# Mutating a minibinder against a Vibrio RNase H type-1 domain-containing protein

The target, a Vibrio RNase H type-1 domain-containing protein or possibly one domain of it: MAVSHRNYYLAITNGSIVPVKTIDEAKLLAHGKPGGLTKGFDSYDDAVAAIPAIRAEIKRRLSKKKVKRNRRDKYQQKENFSHLKSFLPEYQSAKNKLVLTCYFGGKNADSTITGSDGKCEVVTLTTGATAKLKYLELAQAAIQYAENAINGGVDSVEVWGIDCSVLVTLNEWAPRYRERGWVNSFGKPVANREVIEPMLALYEKLGDKVKLNTGEQPVDNDAPF

The starting design, a 90-residue minibinder: SREDRYRAEMEKIIDDFFNGKISKAELKRRMEAVIARARRANGDREAMDYLEEWLNDFMDNIDNPESDMKELHIALKELLREAIEILKNA

Predicted structure:
């Protein structure tokens, strides 16, 4: 029953500014992030007018961002403002967007893909395979899920829980392997080509409709705004 | 040069593996540590992306060798030298 008396909020999350209508939405977006905070406004015009000043502050805070230390840092979700557009009136096309979360169960649990559509798919990975191959197989299942959803009318799919090695493979190594005839830098056939090649083709076919991310979506954190 | 130190460190790690002094898991761990230090010094340079691809291919070769281990040992050190030269000259 108790609802915030403010009409708009800006959530600062990962250095991004996200306008939302309720404090609960703002807290959900800002929760669990270093430097995350919320700001309330009496009107949409006030919130929009504040965006430039907030962006300047975010850029100032990020001026201390360290140089990337490894491949994982390169593929971590970087600060960007692209999702701010989805919360502004001129960009609020609440399109059918599916969020998939991959869970790699290892030896003791099933690997799964859970969708924001409420479905959960158990993924069977090759018994005895290396961890690298199993990560590729889980990602392949997630990209196939995304294709099926897109064919069924979903506008875009966002996938989380993809291992960093898969992102590097799809975005960097596999295209180069293909250019060289699927031969690696040692002159040997590319390992796991039979999974990588068709997965790359599907990934490229889907293009901007599929976004792959490492790690987990932000979850609950004890720190309030 | 700093690149020559990375090469020397990685050559020692490779030698230790082929001489049976460290496991494959330890080989990977130590090689990744050297490359992480190199990335810190070089940032987003394309040469570092090549070096990381090289390590991936290196480990795949170790996982599935089909040739004489002596020849593999020599070939891997030769390819390391080439990868480091790319880093030095980029």
């Amino acid at each position: 029953m108790a609802v915030s008396h403010r009409n708009y909020y800006l959530a600062i999350t990962n250095g991004s500014i996200v306008p939302v209508k309720t404090i609960d939405e703002a807290k959900l977006l800002a929760h669990g992030k270093p430097g995350g905070l919320t700001k309330g406004f009496d009107s949409y015009d006030d919130a929009v007018a504040a965006i430039p000043a907030i962006r300047a502050e975010i850029k100032r805070r990020l001026s201390k961002k360290k140089v990337k230390r490894n491949r994982r840092d390169k593929y971590q979700q970087k600060e960007n403002f692209s999702h701010l557009k989805s919360f502004l009136p001129e960009y609020q096309s609440a399109k059918n967007k599916l969020v998939l979360t991959c869970y790699f169960g290892g030896k003791n649990a099933d690997s799964t893909i859970t969708g924001s559509d409420g479905k959960c798919e158990v993924v069977t990975l090759t018994t005895g395979a290396t961890a690298k191959l199993k990560y590729l197989e889980l990602a392949q299942a997630a990209i196939q899920y995304a294709e099926n959803a897109i064919n069924g009318g979903v506008d875009s799919v966002e996938v989380w829980g993809i291992d960093c090695s898969v992102l590097v493979t799809l975005n960097e190594w596999a295209p180069r392997y293909r250019e060289r005839g699927w031969v690696n830098s040692f002159g040997k056939p590319v390992a796991n080509r039979e999974v990588i090649e068709p997965m790359l083709a599907l990934y490229e076919k889907l293009g901007d409709k599929v976004k792959l991310n490492t790690g987990e979506q932000p979850v609950d954190n004890d720190a309030p705004f | 040069s700093r690149e020559d130190r990375y090469r020397a460190e990685m050559e020692k790690i490779i030698d230790d593996f082929f001489n049976g002094k460290i496991s494959k898991a330890e080989l990977k761990r130590r090689m990744e540590a050297v490359i992480a230090r190199a990335r810190r010094a070089n940032g987003d340079r394309e040469a570092m992306d090549y070096l990381e691809e090289w390590l991936n291919d290196f480990m795949d070769n170790i996982d599935n060798p089909e040739s004489d281990m002596k020849e593999l040992h020599i070939a891997l050190k030769e390819l390391l030298r080439e990868a480091i030269e790319i880093l030095k000259n980029a």

The target site has a helical part, including K132, E172, W173, R176, Y177 and R180, and a loop part carrying N184, S185, F186, K188 and A191. The binder meets both with helix 3, while helix 4 adds contacts to target F186. In the starting complex it also reaches target K68, R69 and R71.

All structures and binding effects here come from computed models of the complex, not from measurement. Each mutant is built on, and compared with, the best design so far, called the baseline.

## R5E/L79K

Binder R5, in helix 1, has no consistent contact with the target, while L79, in helix 4, rests against target F186. For the R5E/L79K mutant, predicted affinity declines. The model gives no reliable placement, and the effects of the two mutations cannot be separated.

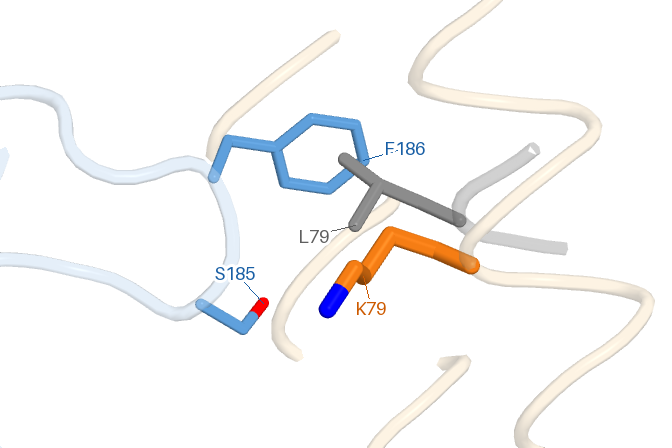
L79K overlaid on the baseline pose near target S185 and F186, with the old side chain gray, the new one orange and target residues blue. Dashes in these pictures mark polar contacts in a single prediction; the text goes by what most predictions agree on, which may be fewer bonds.

## F58M/L76M

Binder F58, in helix 3, and L76, in helix 4, both lie against target F186. The double methionine mutant is predicted to bind less tightly than the baseline, and its position is uncertain. Methionine is still hydrophobic, but two flexible chains may give the target ring a less well-defined seat.

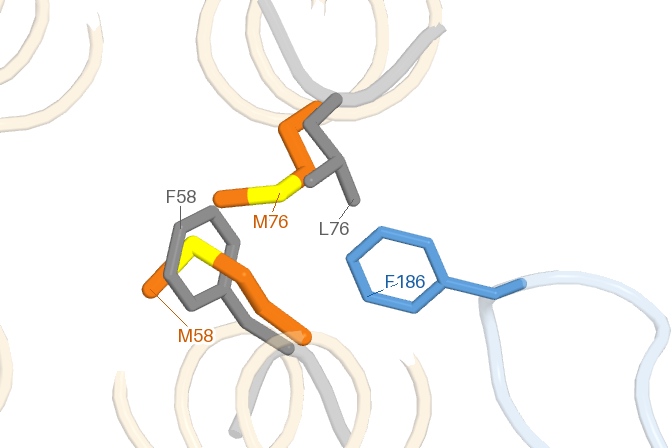
F58M/L76M overlaid on the baseline pose beside target F186.

## A36E

Binder A36, in helix 2, only grazes target R69. Under A36E, modelled binding is far worse, with no dependable pose. A glutamate near an arginine might look favorable, so the contacts do not explain this loss.

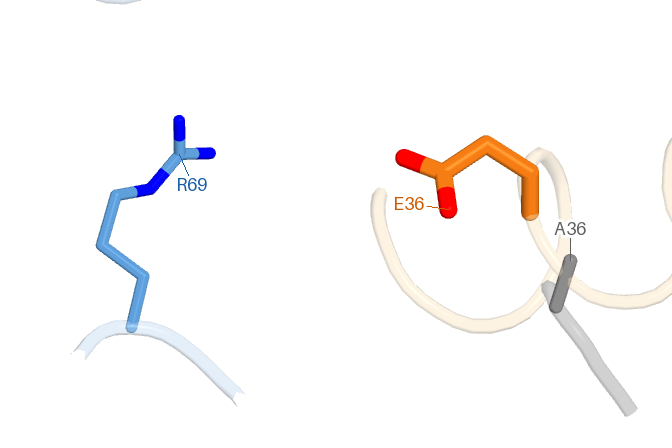
A36E beside target R69.

## D57S/F58Y

Binder D57, in helix 3, hydrogen-bonds to target Y177 and S185, including the S185 backbone, and touches Y177, N184 and F186. Its neighbor F58 also meets target F186. The D57S/F58Y mutant appears in the model to be a much weaker binder, without a clear docking position. Serine may be too short to sustain the hydrogen bonds, though the added tyrosine hydroxyl could also contribute.

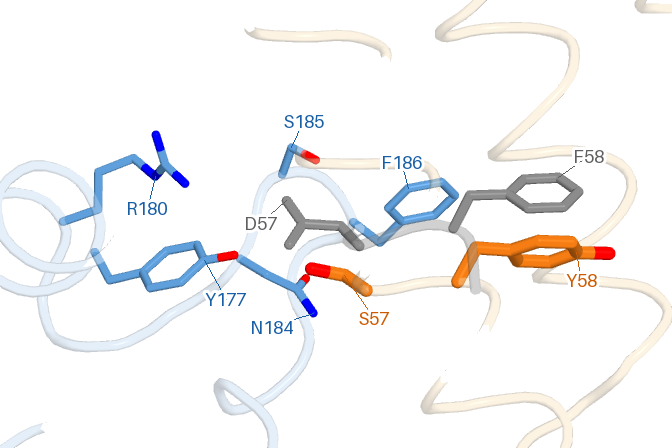
D57S/F58Y overlaid on the baseline pose with target Y177, R180, N184, S185 and F186.

## N61L/L79K

Binder N61, in helix 3, makes only marginal contact with target F186 and K188, and L79 leans on F186. For N61L/L79K, predicted affinity improves greatly, and this mutant becomes the baseline.

L61 now packs against both target residues, and K79 keeps the F186 contact. Leucine plausibly suits the phenyl ring and the hydrocarbon stem of K188 better than a polar amide does. L79K also appeared in a losing pair, which points toward N61L, but neither mutation is tested alone.

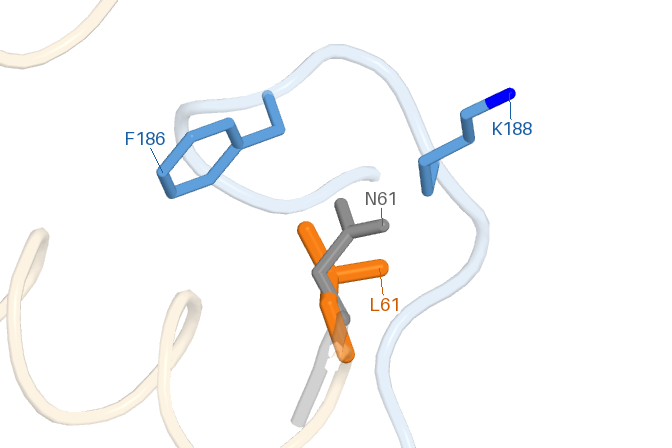
N61L beside target F186 and K188.

## N56M

Binder N56, in helix 3, hydrogen-bonds to target K132 and Y177 and sits against W173. The N56M mutant is expected to bind far less tightly than the baseline.

M56 touches target W173 and Y177 but makes neither hydrogen bond, and target R176 trades its salt bridge with binder E53 for one with D49. Nonpolar contact apparently cannot replace the amide's polar interactions here.

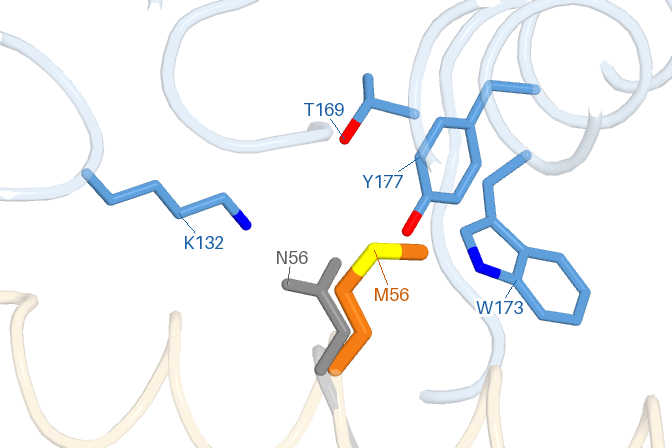
N56M among target K132, T169, W173 and Y177.

## D60Y/K79W

Binder D60, in helix 3, forms a salt bridge with target K132 and touches A191, while K79 contacts target F186. Under D60Y/K79W, computed binding is much worse, and no reliable pose emerges. Loss of the charge pair is a likely cause, although either large ring might also crowd the interface.

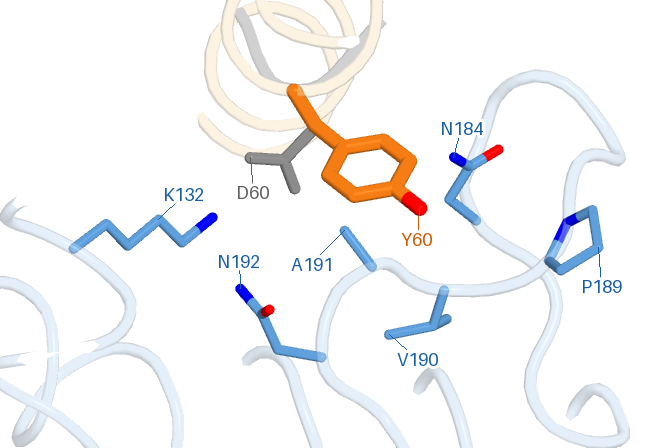
D60Y overlaid on the baseline pose near target K132, N184 and P189 through N192.

## D60E

This mutation lengthens binder D60, the partner of target K132 and A191, by one methylene while keeping its charge. Modelled with the target, the D60E mutant seems a far weaker binder and cannot be placed with confidence. Charge alone appears insufficient, and the short reach of aspartate probably matters too.

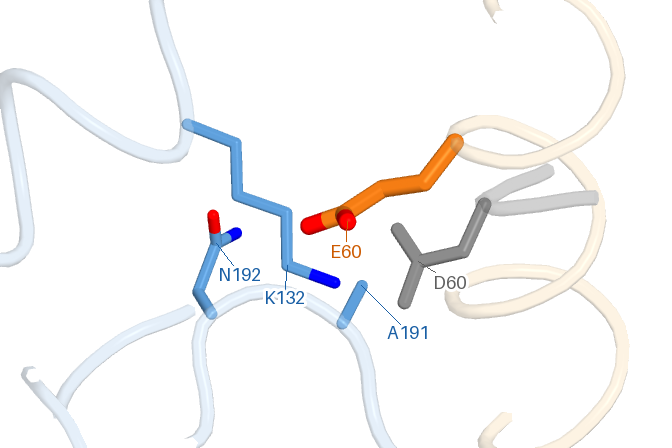
D60E overlaid on the baseline pose near target K132, A191 and N192.

## E53Y

Binder E53, in helix 3, forms salt bridges with target R176 and R180 and lies against W173. For E53Y, predicted affinity falls sharply, leaving the pose unresolved. A neutral ring presumably cannot stand in for a carboxylate that pairs with arginines.

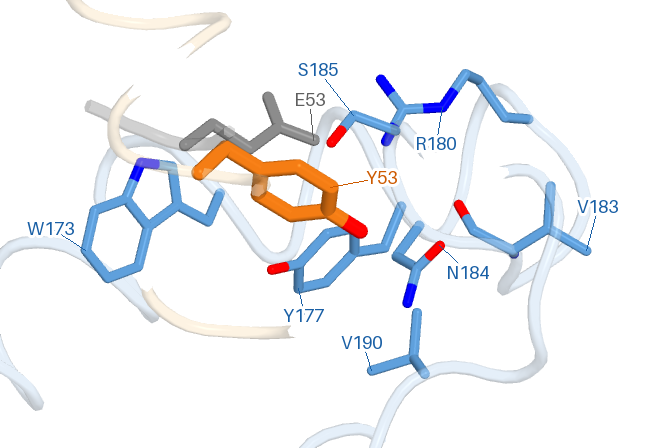
E53Y overlaid on the baseline pose, with target residues including W173, Y177 and R180.

## D57G

Glycine removes the side chain with which binder D57 links target Y177 to the loop at S185. The mutant is predicted to bind much less tightly than the baseline and has no well-defined placement. The lost hydrogen bonds probably matter, and glycine may also loosen helix 3.

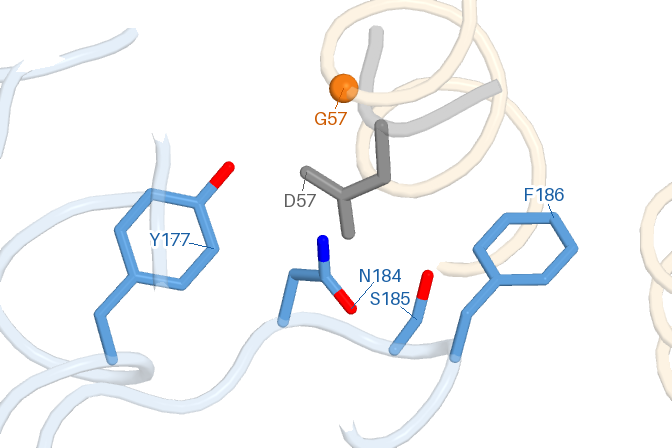
D57G overlaid on the baseline pose with target Y177, N184, S185 and F186.

## R39W/D60K

Binder R39, in helix 2, sits near the similarly charged target R71, while D60 pairs with target K132. Under R39W/D60K, predicted binding is far worse, with no trustworthy pose. Any relief of repulsion at position 39 may be outweighed by setting a lysine against K132.

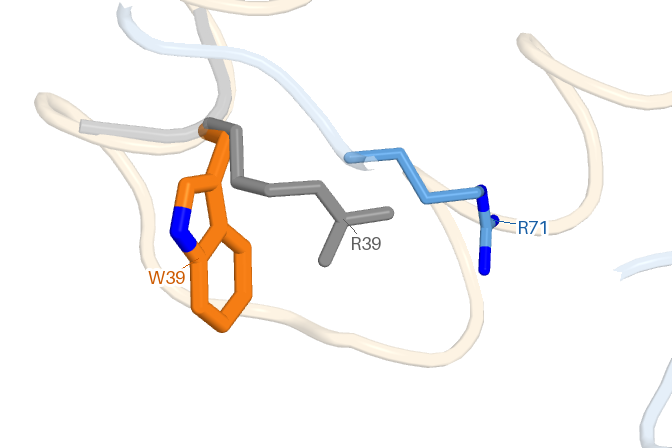
R39W overlaid on the baseline pose beside target R71.

## E53R/D57L

Binder E53 pairs with target R176 and R180, and D57 hydrogen-bonds to target Y177 and S185. In the model, E53R/D57L looks like a much weaker binder, and its placement is unreliable. Arginine would face like charges and leucine cannot make the side-chain hydrogen bonds, so either could account for the loss.

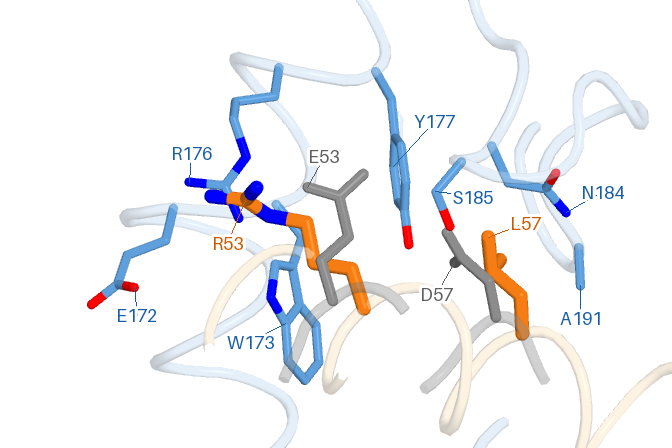
E53R/D57L overlaid on the baseline pose, with target residues including W173, R176, Y177 and S185.

## D49S

Binder D49, in helix 3, makes a salt bridge and a backbone hydrogen bond with target R71, but also lies near the negative target E172. For D49S, predicted affinity improves, and the mutation joins N61L/L79K in the baseline.

The binder shifts on the target. S49 hydrogen-bonds to target E172 and R176, with backbone hydrogen bonds to W173 and R176. A small neutral hydroxyl seems to turn a repulsive neighbor into a partner. That apparently outweighs two side effects: binder E52 comes near target E172, and binder D57 loses its packing against target Y177.

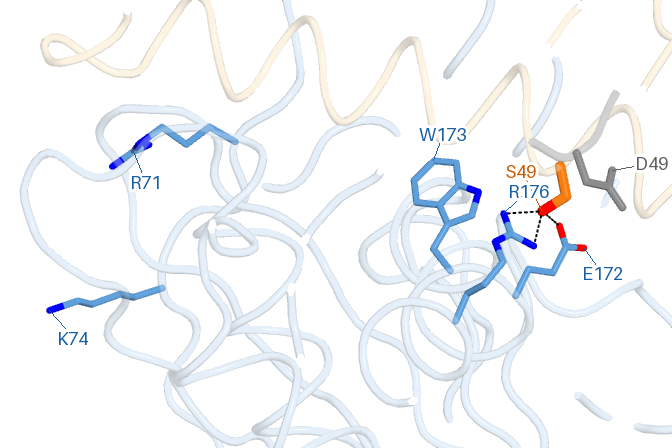
D49S with target R71, K74, E172, W173 and R176.

## F58L/L76A

In this baseline, binder F58 only brushes target F186, while L76 packs against it. The F58L/L76A mutant is predicted to bind more tightly, and both mutations are carried forward.

L58 now rests on target F186, A76 hardly reaches it, and binder L72 gains contact. The two smaller side chains may together let the ring settle between helices 3 and 4.

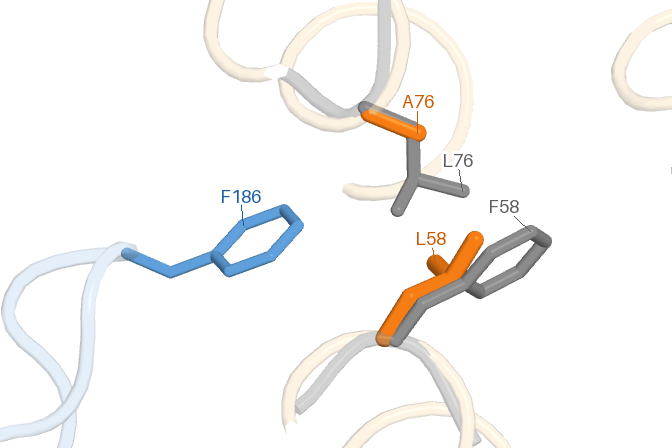
F58L/L76A around target F186.

## Y50D/D60W

Binder Y50, in helix 3, lies against target R176, and D60 still engages target K132 and A191. Under Y50D/D60W, modelled binding is far worse, and no convincing pose is found. This fits the other replacements of D60, though Y50D may share responsibility.

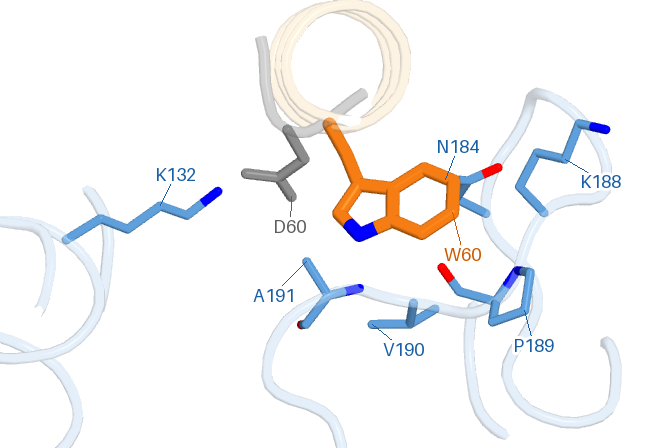
D60W overlaid on the baseline pose near target K132, N184 and K188 through A191.

## Y50L/K79R

Binder Y50 contacts target R176, and K79 contacts target F186. Modelled in the complex, Y50L/K79R seems about as good a binder as the baseline, which is retained.

Both new side chains keep those contacts, suggesting some tolerance at these positions. Binder E46 gains a salt bridge with target R176 and A76 closes on target F186, while S49 loses its backbone hydrogen bond to target W173. These changes may roughly cancel.

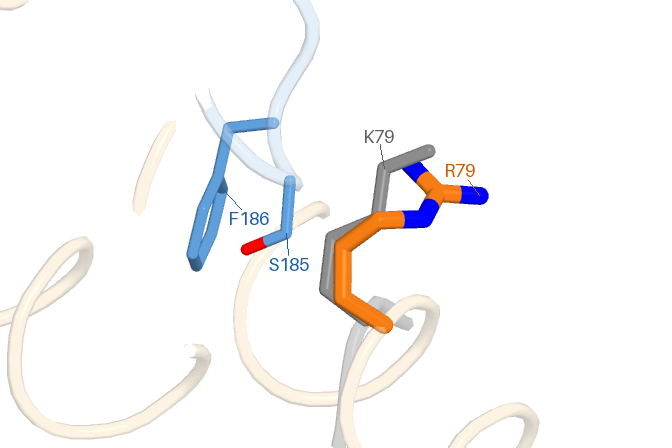
K79R near target S185 and F186.

## E53G/A76I

Binder E53 pairs with target R176 and R180 and now touches both W173 and Y177, while A76 scarcely meets target F186. For E53G/A76I, predicted affinity declines, so neither mutation is kept.

G53 retains only a trace of contact with target W173. I76 packs against target F186, but binder L72 loses that contact and Y50 leaves target R176. The missing salt bridges are the likeliest cost, consistent with the other E53 mutants.

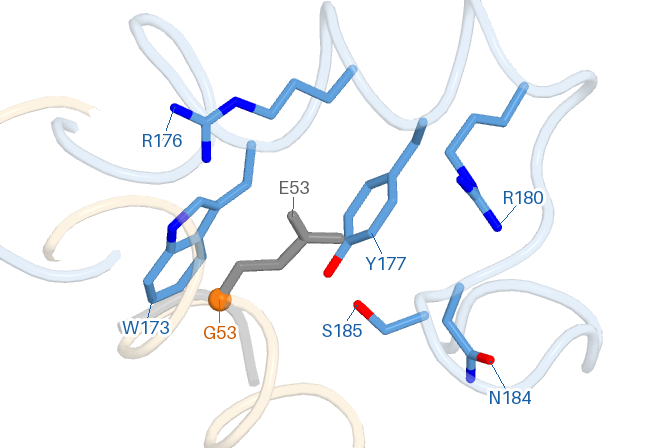
E53G with target W173, R176, Y177, R180, N184 and S185.

## D49S/F58L/N61L/L76A/L79K

The best design overall combines these five mutations: SREDRYRAEMEKIIDDFFNGKISKAELKRRMEAVIARARRANGDREAMSYLEEWLNDLMDLIDNPESDMKELHIAAKEKLREAIEILKNA

It is predicted to bind far better than the starting design, and its interface is modelled with confidence.

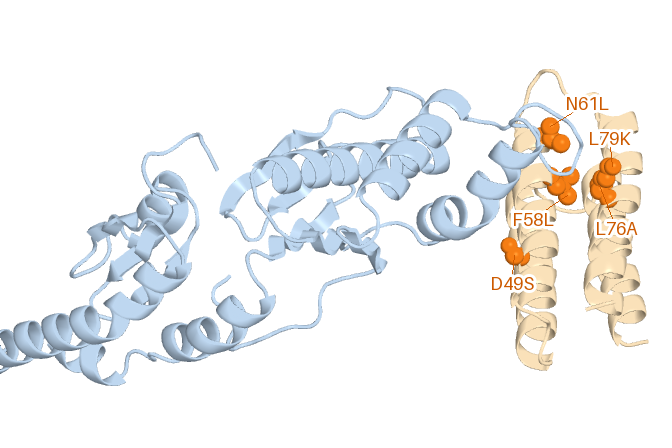
The final complex, with the target pale blue, the binder pale orange and the side chains that differ from the start as orange spheres.

## What the target wants from a binder

The predictions favor a precise polar face on binder helix 3. Glutamate at 53 pairs with target R176 and R180, and asparagine at 56 hydrogen-bonds to target K132 and Y177. Aspartate at 57 links target Y177 and S185, and aspartate at 60 pairs with target K132. At binder position 49, near target E172, a small neutral hydrogen-bonding residue is preferred to an acid.

Around target F186, the models favor fitted nonpolar packing from binder W54, L58, L61, L72 and A75, with a small alanine at 76 accompanying L58. Binder positions 50 and 79 appear more forgiving, accepting leucine and arginine together.

The predictions argue against removing, enlarging or reversing the charged side chains of the polar face, even by the modest step of D60E, and against trading the hydrogen bonds of N56 for hydrophobic contact. They also disfavor glutamate at binder position 36 and paired methionines at 58 and 76.